Designing a nanobody against a TPR repeat protein from Reichenbachiella

The target is a protein from Reichenbachiella containing tetratricopeptide repeats (TPRs), motifs that fold into stacked pairs of helices. The sequence used here may represent a single domain of it.

Target sequence: MKRVSILLLAIVTQGQVMAQAPSLDQAHGLLSEGYLEEALDMFNDLEKTNNNNPEFFFLRGSCLSELGENENAIVDLNVSISLDNKNADAFYQRGFAYFTIGDSQMALKDFNQAIVISPTYGEAYLNRGTVQYDLGNAEAACQDWQYALDAGLTLAQALIDQLCKD

The binding site lies mostly on helices and mixes aromatic, aliphatic and polar side chains. The binder is a 114-residue nanobody, numbered sequentially along its chain rather than by an antibody convention.

Starting nanobody sequence: QVQLQESGGGLVQAGGSLRLSCAASGSHLSVGFPGWYRQAPGKQREFVAISILGLKAYAGSVKGRFTISRDNAKNTVYLQMNSLEPEDTAVYYCNVLQGSREYWGQGTQVTVSA

The two are predicted to dock like this:
Amino acid sequence: MKRVSILLLAIVTQGQVMAQAPSLDQAHGLLSEGYLEEALDMFNDLEKTNNNNPEFFFLRGSCLSELGENENAIVDLNVSISLDNKNADAFYQRGFAYFTIGDSQMALKDFNQAIVISPTYGEAYLNRGTVQYDLGNAEAACQDWQYALDAGLTLAQALIDQLCKD
Amino acid sequence: QVQLQESGGGLVQAGGSLRLSCAASGSHLSVGFPGWYRQAPGKQREFVAISILGLKAYAGSVKGRFTISRDNAKNTVYLQMNSLEPEDTAVYYCNVLQGSREYWGQGTQVTVSA
């Protein structure tokens, strides 16, 4: 994989060009803009200087999840959570990865913890409800979709209307 | 970079059908929530359909007439639109919600004439 995109980003700043050393903020920026393979390459270059940083492992784990590398995402998210067990987003992301590889029990556990940390976490309610529905627990699913709706995820209304009987 | 490209829009008579396609690159659709939205002139963009972890949900105004589907081998999501009405006239956008990020296509125009 070529790293030409990193150099191009360094060149295209605000009219005054100074080459920048790779940084976690730059890797995060690449991830945020959807340059997933470039972000992953930069995260890998940054690991040695970030090996005790829970944010680094959270961000690289999130990047791996978006690339569909769910088992590798779980490895990084395990490290992130071991270093900081109060990041609801890290639990949410690991739960998503677990569900995608077919481990519904671990997915529920992680979504539960994300909700404990952040009781208004709409995406965690949405996905916990969906896992519950897949497991045959329609009443629990509909309750969770209502919580997601109450947390501002208006898309949950369509699930409730379509899959939660009168 | 994650990119979405819609196609299949056009002009159709009321009562007709169209099939929209959204081809994704840079990510697999299976790791996100693909969906369809639309924006009529002078109105806000509105939800049409979404696939959430394999479950499908629709706006009430299109339920029973529109169907979201996907072909994982082609990394493409579709919107089959049947029994079209003039009120369905809009620019249709494909969307993928992945993690905390939304990705959007450029849109395709659908025009339904009386």

At the outset, the nanobody's CDR2 loop rests against a largely hydrophobic stretch of the target running from F96 to L163, while CDR1 and CDR3 both reach target E66. Each variant is compared with the parent sequence, meaning the best design up to that point. All structures and outcomes here come from computation, and no affinity has been measured.

The first variant carries A57V in CDR2 and ranks far better than the starting design. Alanine packs against target A158 and L159, whereas valine, with two more methyl groups, contacts L159, Q162 and L163. The larger side chain probably fills this surface more completely. Elsewhere, binder I52 gains contact with target T130, and binder Q98 and S100 form hydrogen bonds to target E66 and E123, respectively. A57V enters the parent sequence.

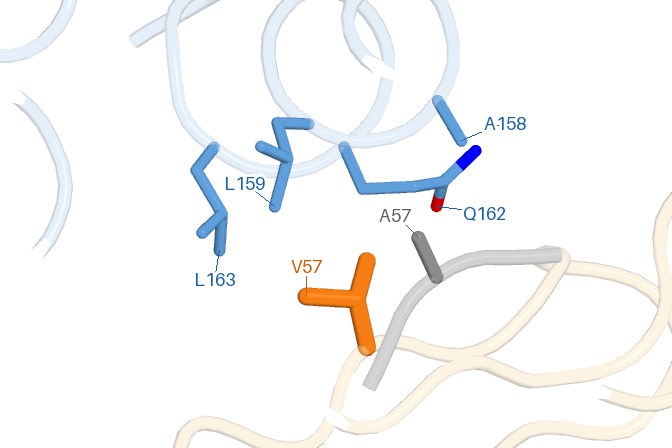
A57V is shown beside target A158, L159, Q162 and L163, with the old side chain in gray, the new one in orange and target residues in blue. Only one of the repeated predictions is pictured each time, with dashes for its possible hydrogen bonds; only those that persist from model to model count as bonds in the text.

I52L, also in CDR2, is predicted to be severely damaging. Isoleucine touches target L126, T130 and L159, and leucine keeps only the last two. Binder L53 also loses contact with target N127, and binder S100 loses its hydrogen bond to target E123. Because the two side chains are isomers, the result suggests that the position of the branch matters here. I52 stays.

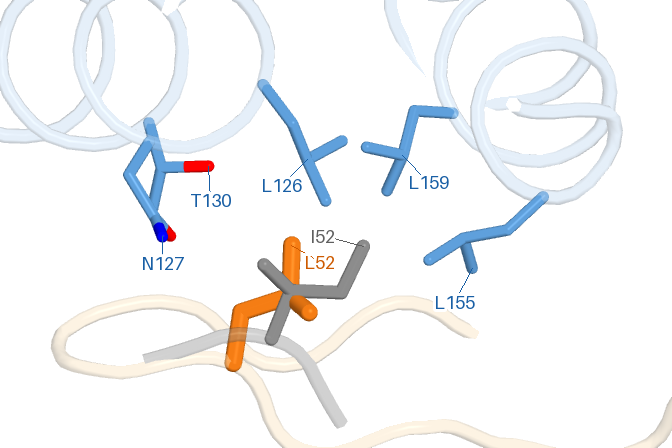
I52L is shown with target L126, N127, T130, L155 and L159.

G99D in CDR3 is computed to be favorable. Both glycine and aspartate only graze target E123, and the hydrogen bond from binder Q98 to target E66 disappears, so the contacts do not explain the gain. The parent sequence becomes A57V/G99D.

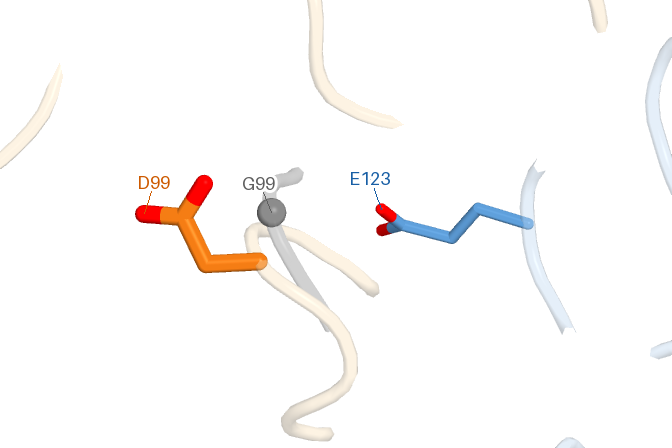
G99D is shown near target E123.

With L53T in CDR2, predicted affinity falls. Leucine packs against target F96, F99, N127 and T130. The smaller threonine forms a hydrogen bond to N127 but retains packing only with F99, and one polar contact apparently cannot replace the lost surface. The parent keeps L53.

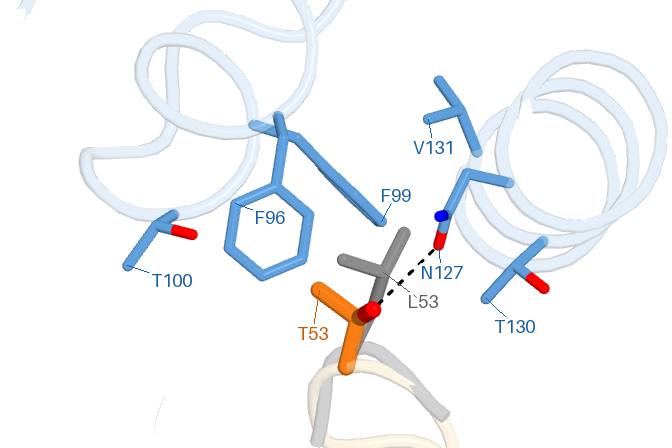
L53T is shown among target F96, F99, N127 and T130.

The D99I variant ranks far worse than the parent. Where aspartate hardly meets the target, isoleucine packs against target S65, Q93 and F96, and the whole nanobody shifts. Its N-terminus gains contacts with target G34 and Y35, but binder H28, S30 and F33 lose contacts with target L36, E66 and L126, respectively. The new hydrophobic side chain may draw the binder into a poorer overall fit. D99 is retained.

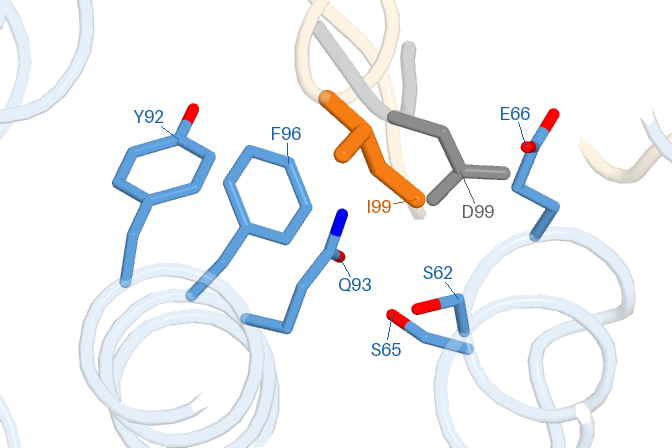
D99I is shown near target S65, Q93 and F96, with the old binder superimposed on the new pose.

L53Y is computed to be strongly unfavorable. Tyrosine preserves leucine's packing with target F96, F99 and N127 and adds a hydrogen bond to N127, but loses T130. Both tyrosine and threonine therefore gain a bond to N127, give up T130 and rank lower. The site seems to prefer leucine's size and nonpolar shape, although the contacts alone do not account for so large a penalty. L53 again stays.

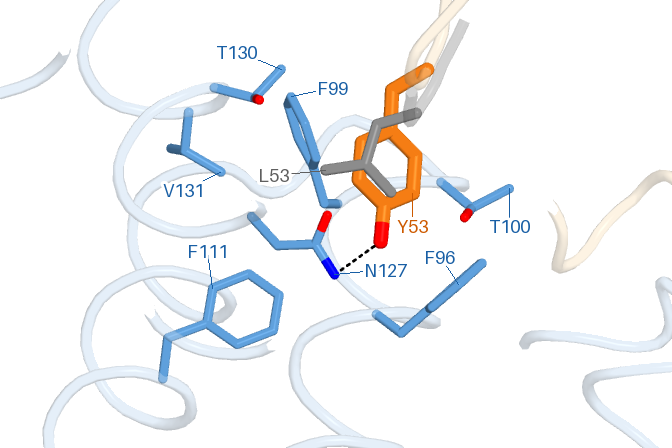
L53Y is shown with target F96, F99, N127 and T130.

Q98K in CDR3 is predicted to be advantageous. In the current parent, glutamine has only marginal contact with target E66 and E123. Lysine forms a salt bridge with E66, and this pairing of opposite charges plausibly outweighs the loss of packing between binder I50 and target L155. The parent sequence is now A57V/G99D/Q98K.

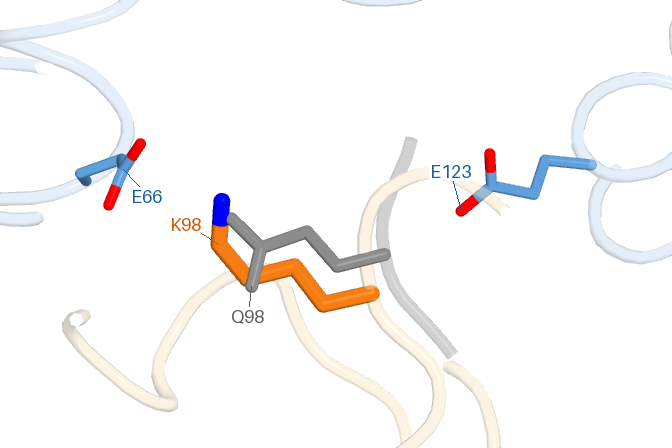
Q98K is shown with target E66 and E123.

The K98G variant is expected to be a weaker binder. Glycine removes the salt bridge to target E66 and makes no consistent contact of its own, while binder I50 trades target L159 for L155. This supports the inference that the lysine side chain is useful, and K98 is kept.

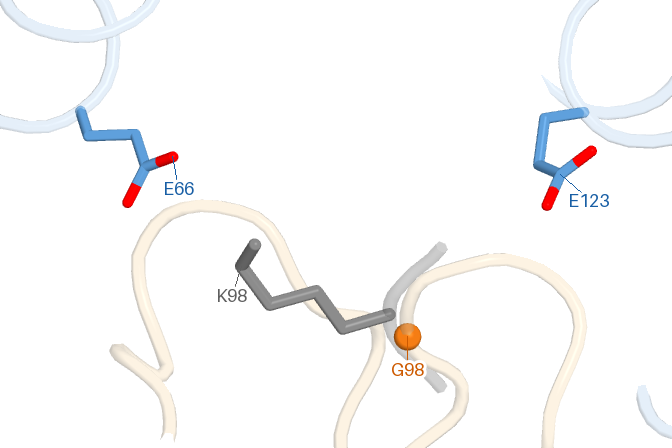
K98G is shown near target E66 and E123.

D99Q is predicted to be tolerated, ranking about level with the parent. Aspartate now hydrogen bonds to target E123 through its backbone, and glutamine does the same. The negative charge thus appears dispensable when another polar residue takes its place. With no gain, the parent keeps D99.

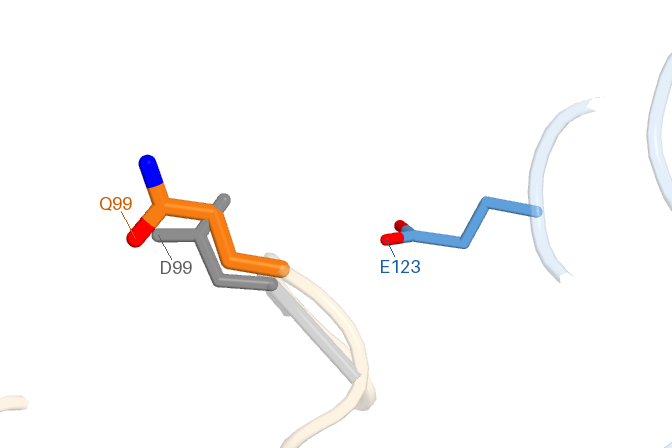
D99Q is shown beside target E123.

With V31H in CDR1, predicted affinity rises. Valine packs against target E66 and F96. Histidine keeps both contacts, adds packing with S65 and forms hydrogen bonds to S65 and Q93. An imidazole ring offers a flat face along with polar nitrogens, which probably suits this boundary between aromatic and polar surface. Neighboring binder S30 also gains packing and a further hydrogen bond with target E66. The parent sequence becomes A57V/G99D/Q98K/V31H.

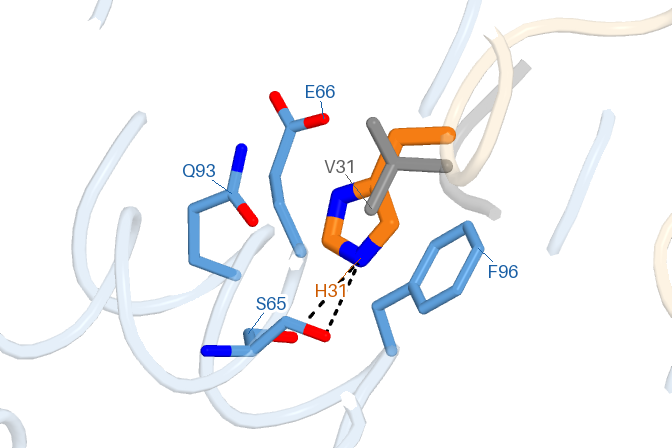
V31H is shown with target S65, E66, Q93 and F96.

F33L, in the same loop, ranks worse. Phenylalanine packs against target F96, L126 and N127, whereas leucine loses F96 and only brushes the other two. The broad ring is probably needed to span these residues, and F33 remains.

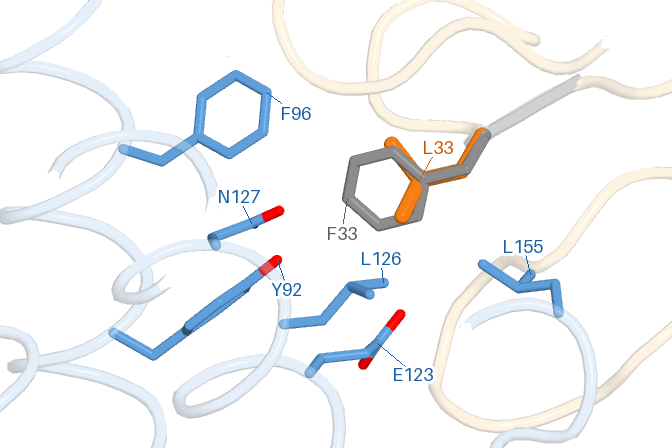
F33L is shown with target F96, L126 and N127.

D99P is predicted to be highly damaging. Proline has no amide hydrogen to donate, and the backbone hydrogen bond to target E123 gives way to packing on target F96. As with isoleucine, the nanobody shifts: its N-terminus gains contacts, while binder H28 leaves target L36 and binder S30 loses its hydrogen bonds to target E66. Both nonpolar replacements reach F96 in a displaced pose, which suggests a shared cause. The parent is unchanged.

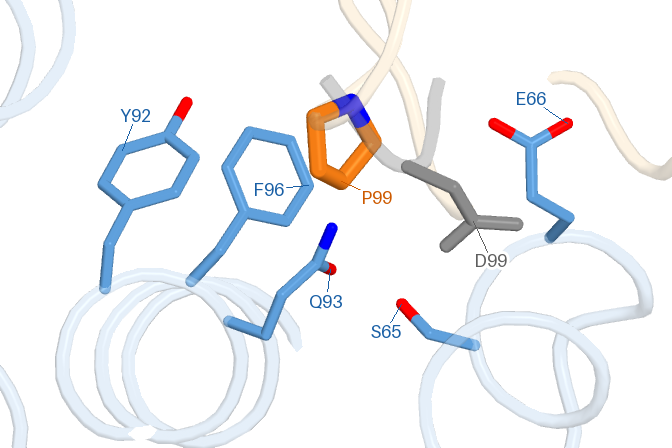
D99P is shown near target S65, Q93 and F96, with the old binder superimposed on the new pose.

K98G, now made in the parent containing H31, is computed to be unfavorable. The salt bridge to target E66 is lost again, along with binder S30's packing on that residue and the backbone hydrogen bond from binder D99 to target E123. The added CDR1 contacts apparently do not make the lysine redundant, so it stays.

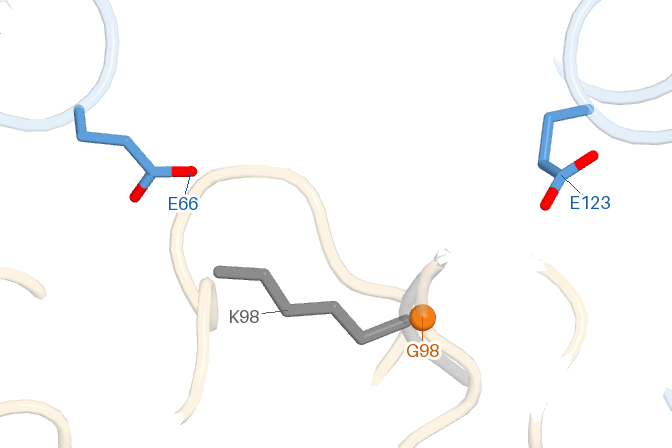
K98G in the H31 background is shown with target E66 and E123.

A59Y in CDR2 leaves predicted affinity essentially unchanged. Alanine and tyrosine each make only glancing contact with target Q162, so the added ring seems to find little to pack against. The mutation is not carried forward.

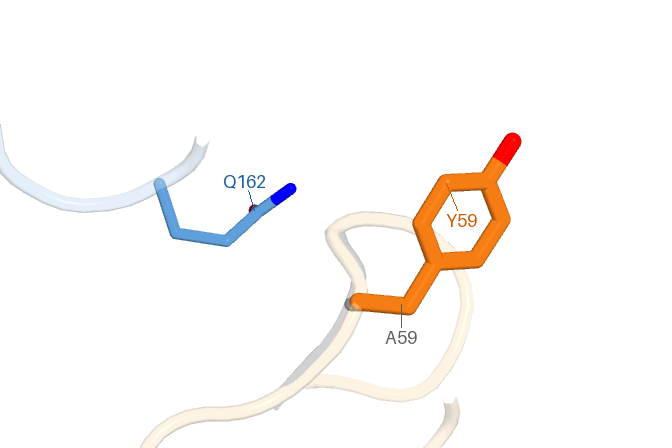
A59Y is shown near target Q162.

S100R in CDR3 ranks about the same as the parent. Serine hydrogen bonds to target E123 through both backbone and side chain. Arginine keeps only the backbone bond and forms no salt bridge, while binder F33 gains packing with E123. These small changes may offset each other, and S100 is retained.

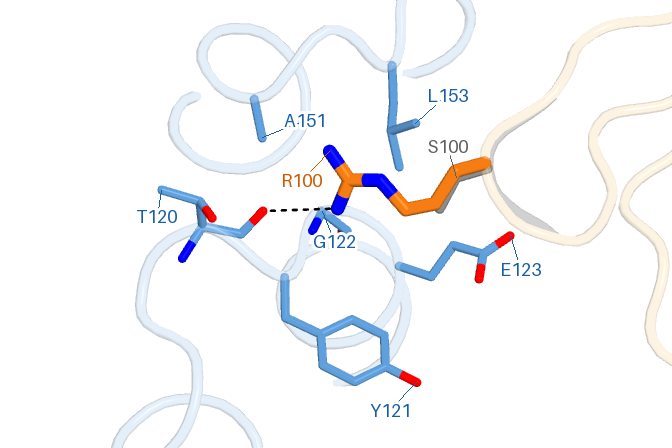
S100R is shown with target E123 and nearby Y121, G122 and L153.

The S30I variant, altered in CDR1, is expected to bind more weakly. Serine packs against target E66 and hydrogen bonds to both its backbone and its side chain. Isoleucine keeps the packing but neither bond, probably because it has no hydroxyl to offer. The parent keeps S30.

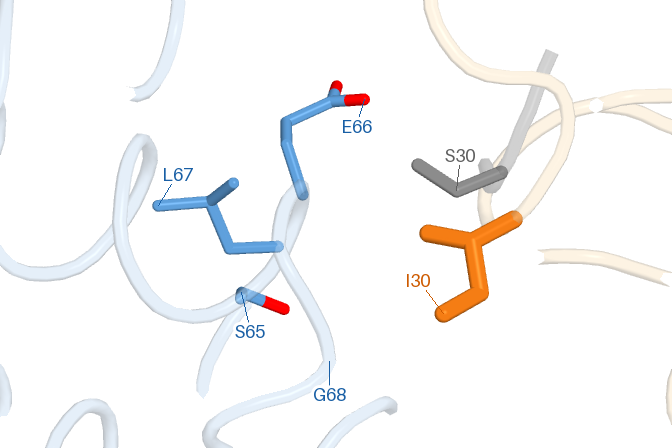
S30I is shown with target S65, E66, L67 and G68.

The best design overall is V31H/A57V/Q98K/G99D. It ranks far better than the starting nanobody, and its interface is predicted with confidence.

Final nanobody sequence: QVQLQESGGGLVQAGGSLRLSCAASGSHLSHGFPGWYRQAPGKQREFVAISILGLKVYAGSVKGRFTISRDNAKNTVYLQMNSLEPEDTAVYYCNVLKDSREYWGQGTQVTVSA

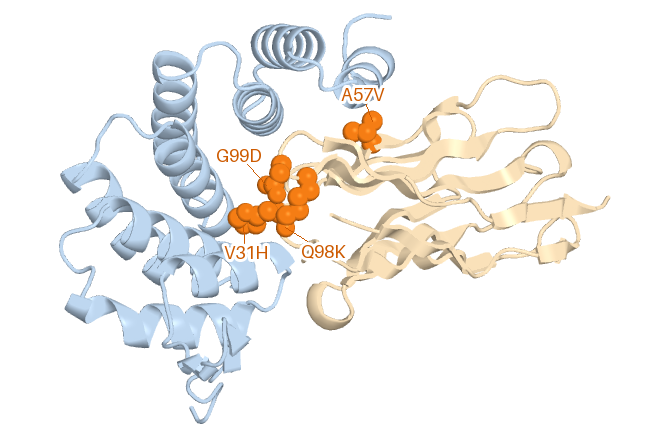
The final complex is shown with the target in pale blue, the binder in pale orange and the side chains that differ from the start as orange spheres.

For this target, the predictions favor closely fitted hydrophobic side chains alongside specific polar partners. On the surface formed by target F96, F99, L126, N127, T130, L159, Q162 and L163, the binder does best with phenylalanine at 33, isoleucine at 52, leucine at 53 and valine at 57. Around target S65, E66 and Q93, the preferred binder residues are a hydrogen-bonding serine at 30, histidine at 31 and a positively charged lysine at 98. Binder positions 99 and 100 hold target E123 largely through the backbone and accept some polar substitutions, while a larger residue at 59 brings no predicted benefit. The predictions argue against reshaping the side chains at 33, 52 and 53, removing the partners of target E66 at 30 and 98, and placing isoleucine or proline at 99, where either displaces the modelled pose.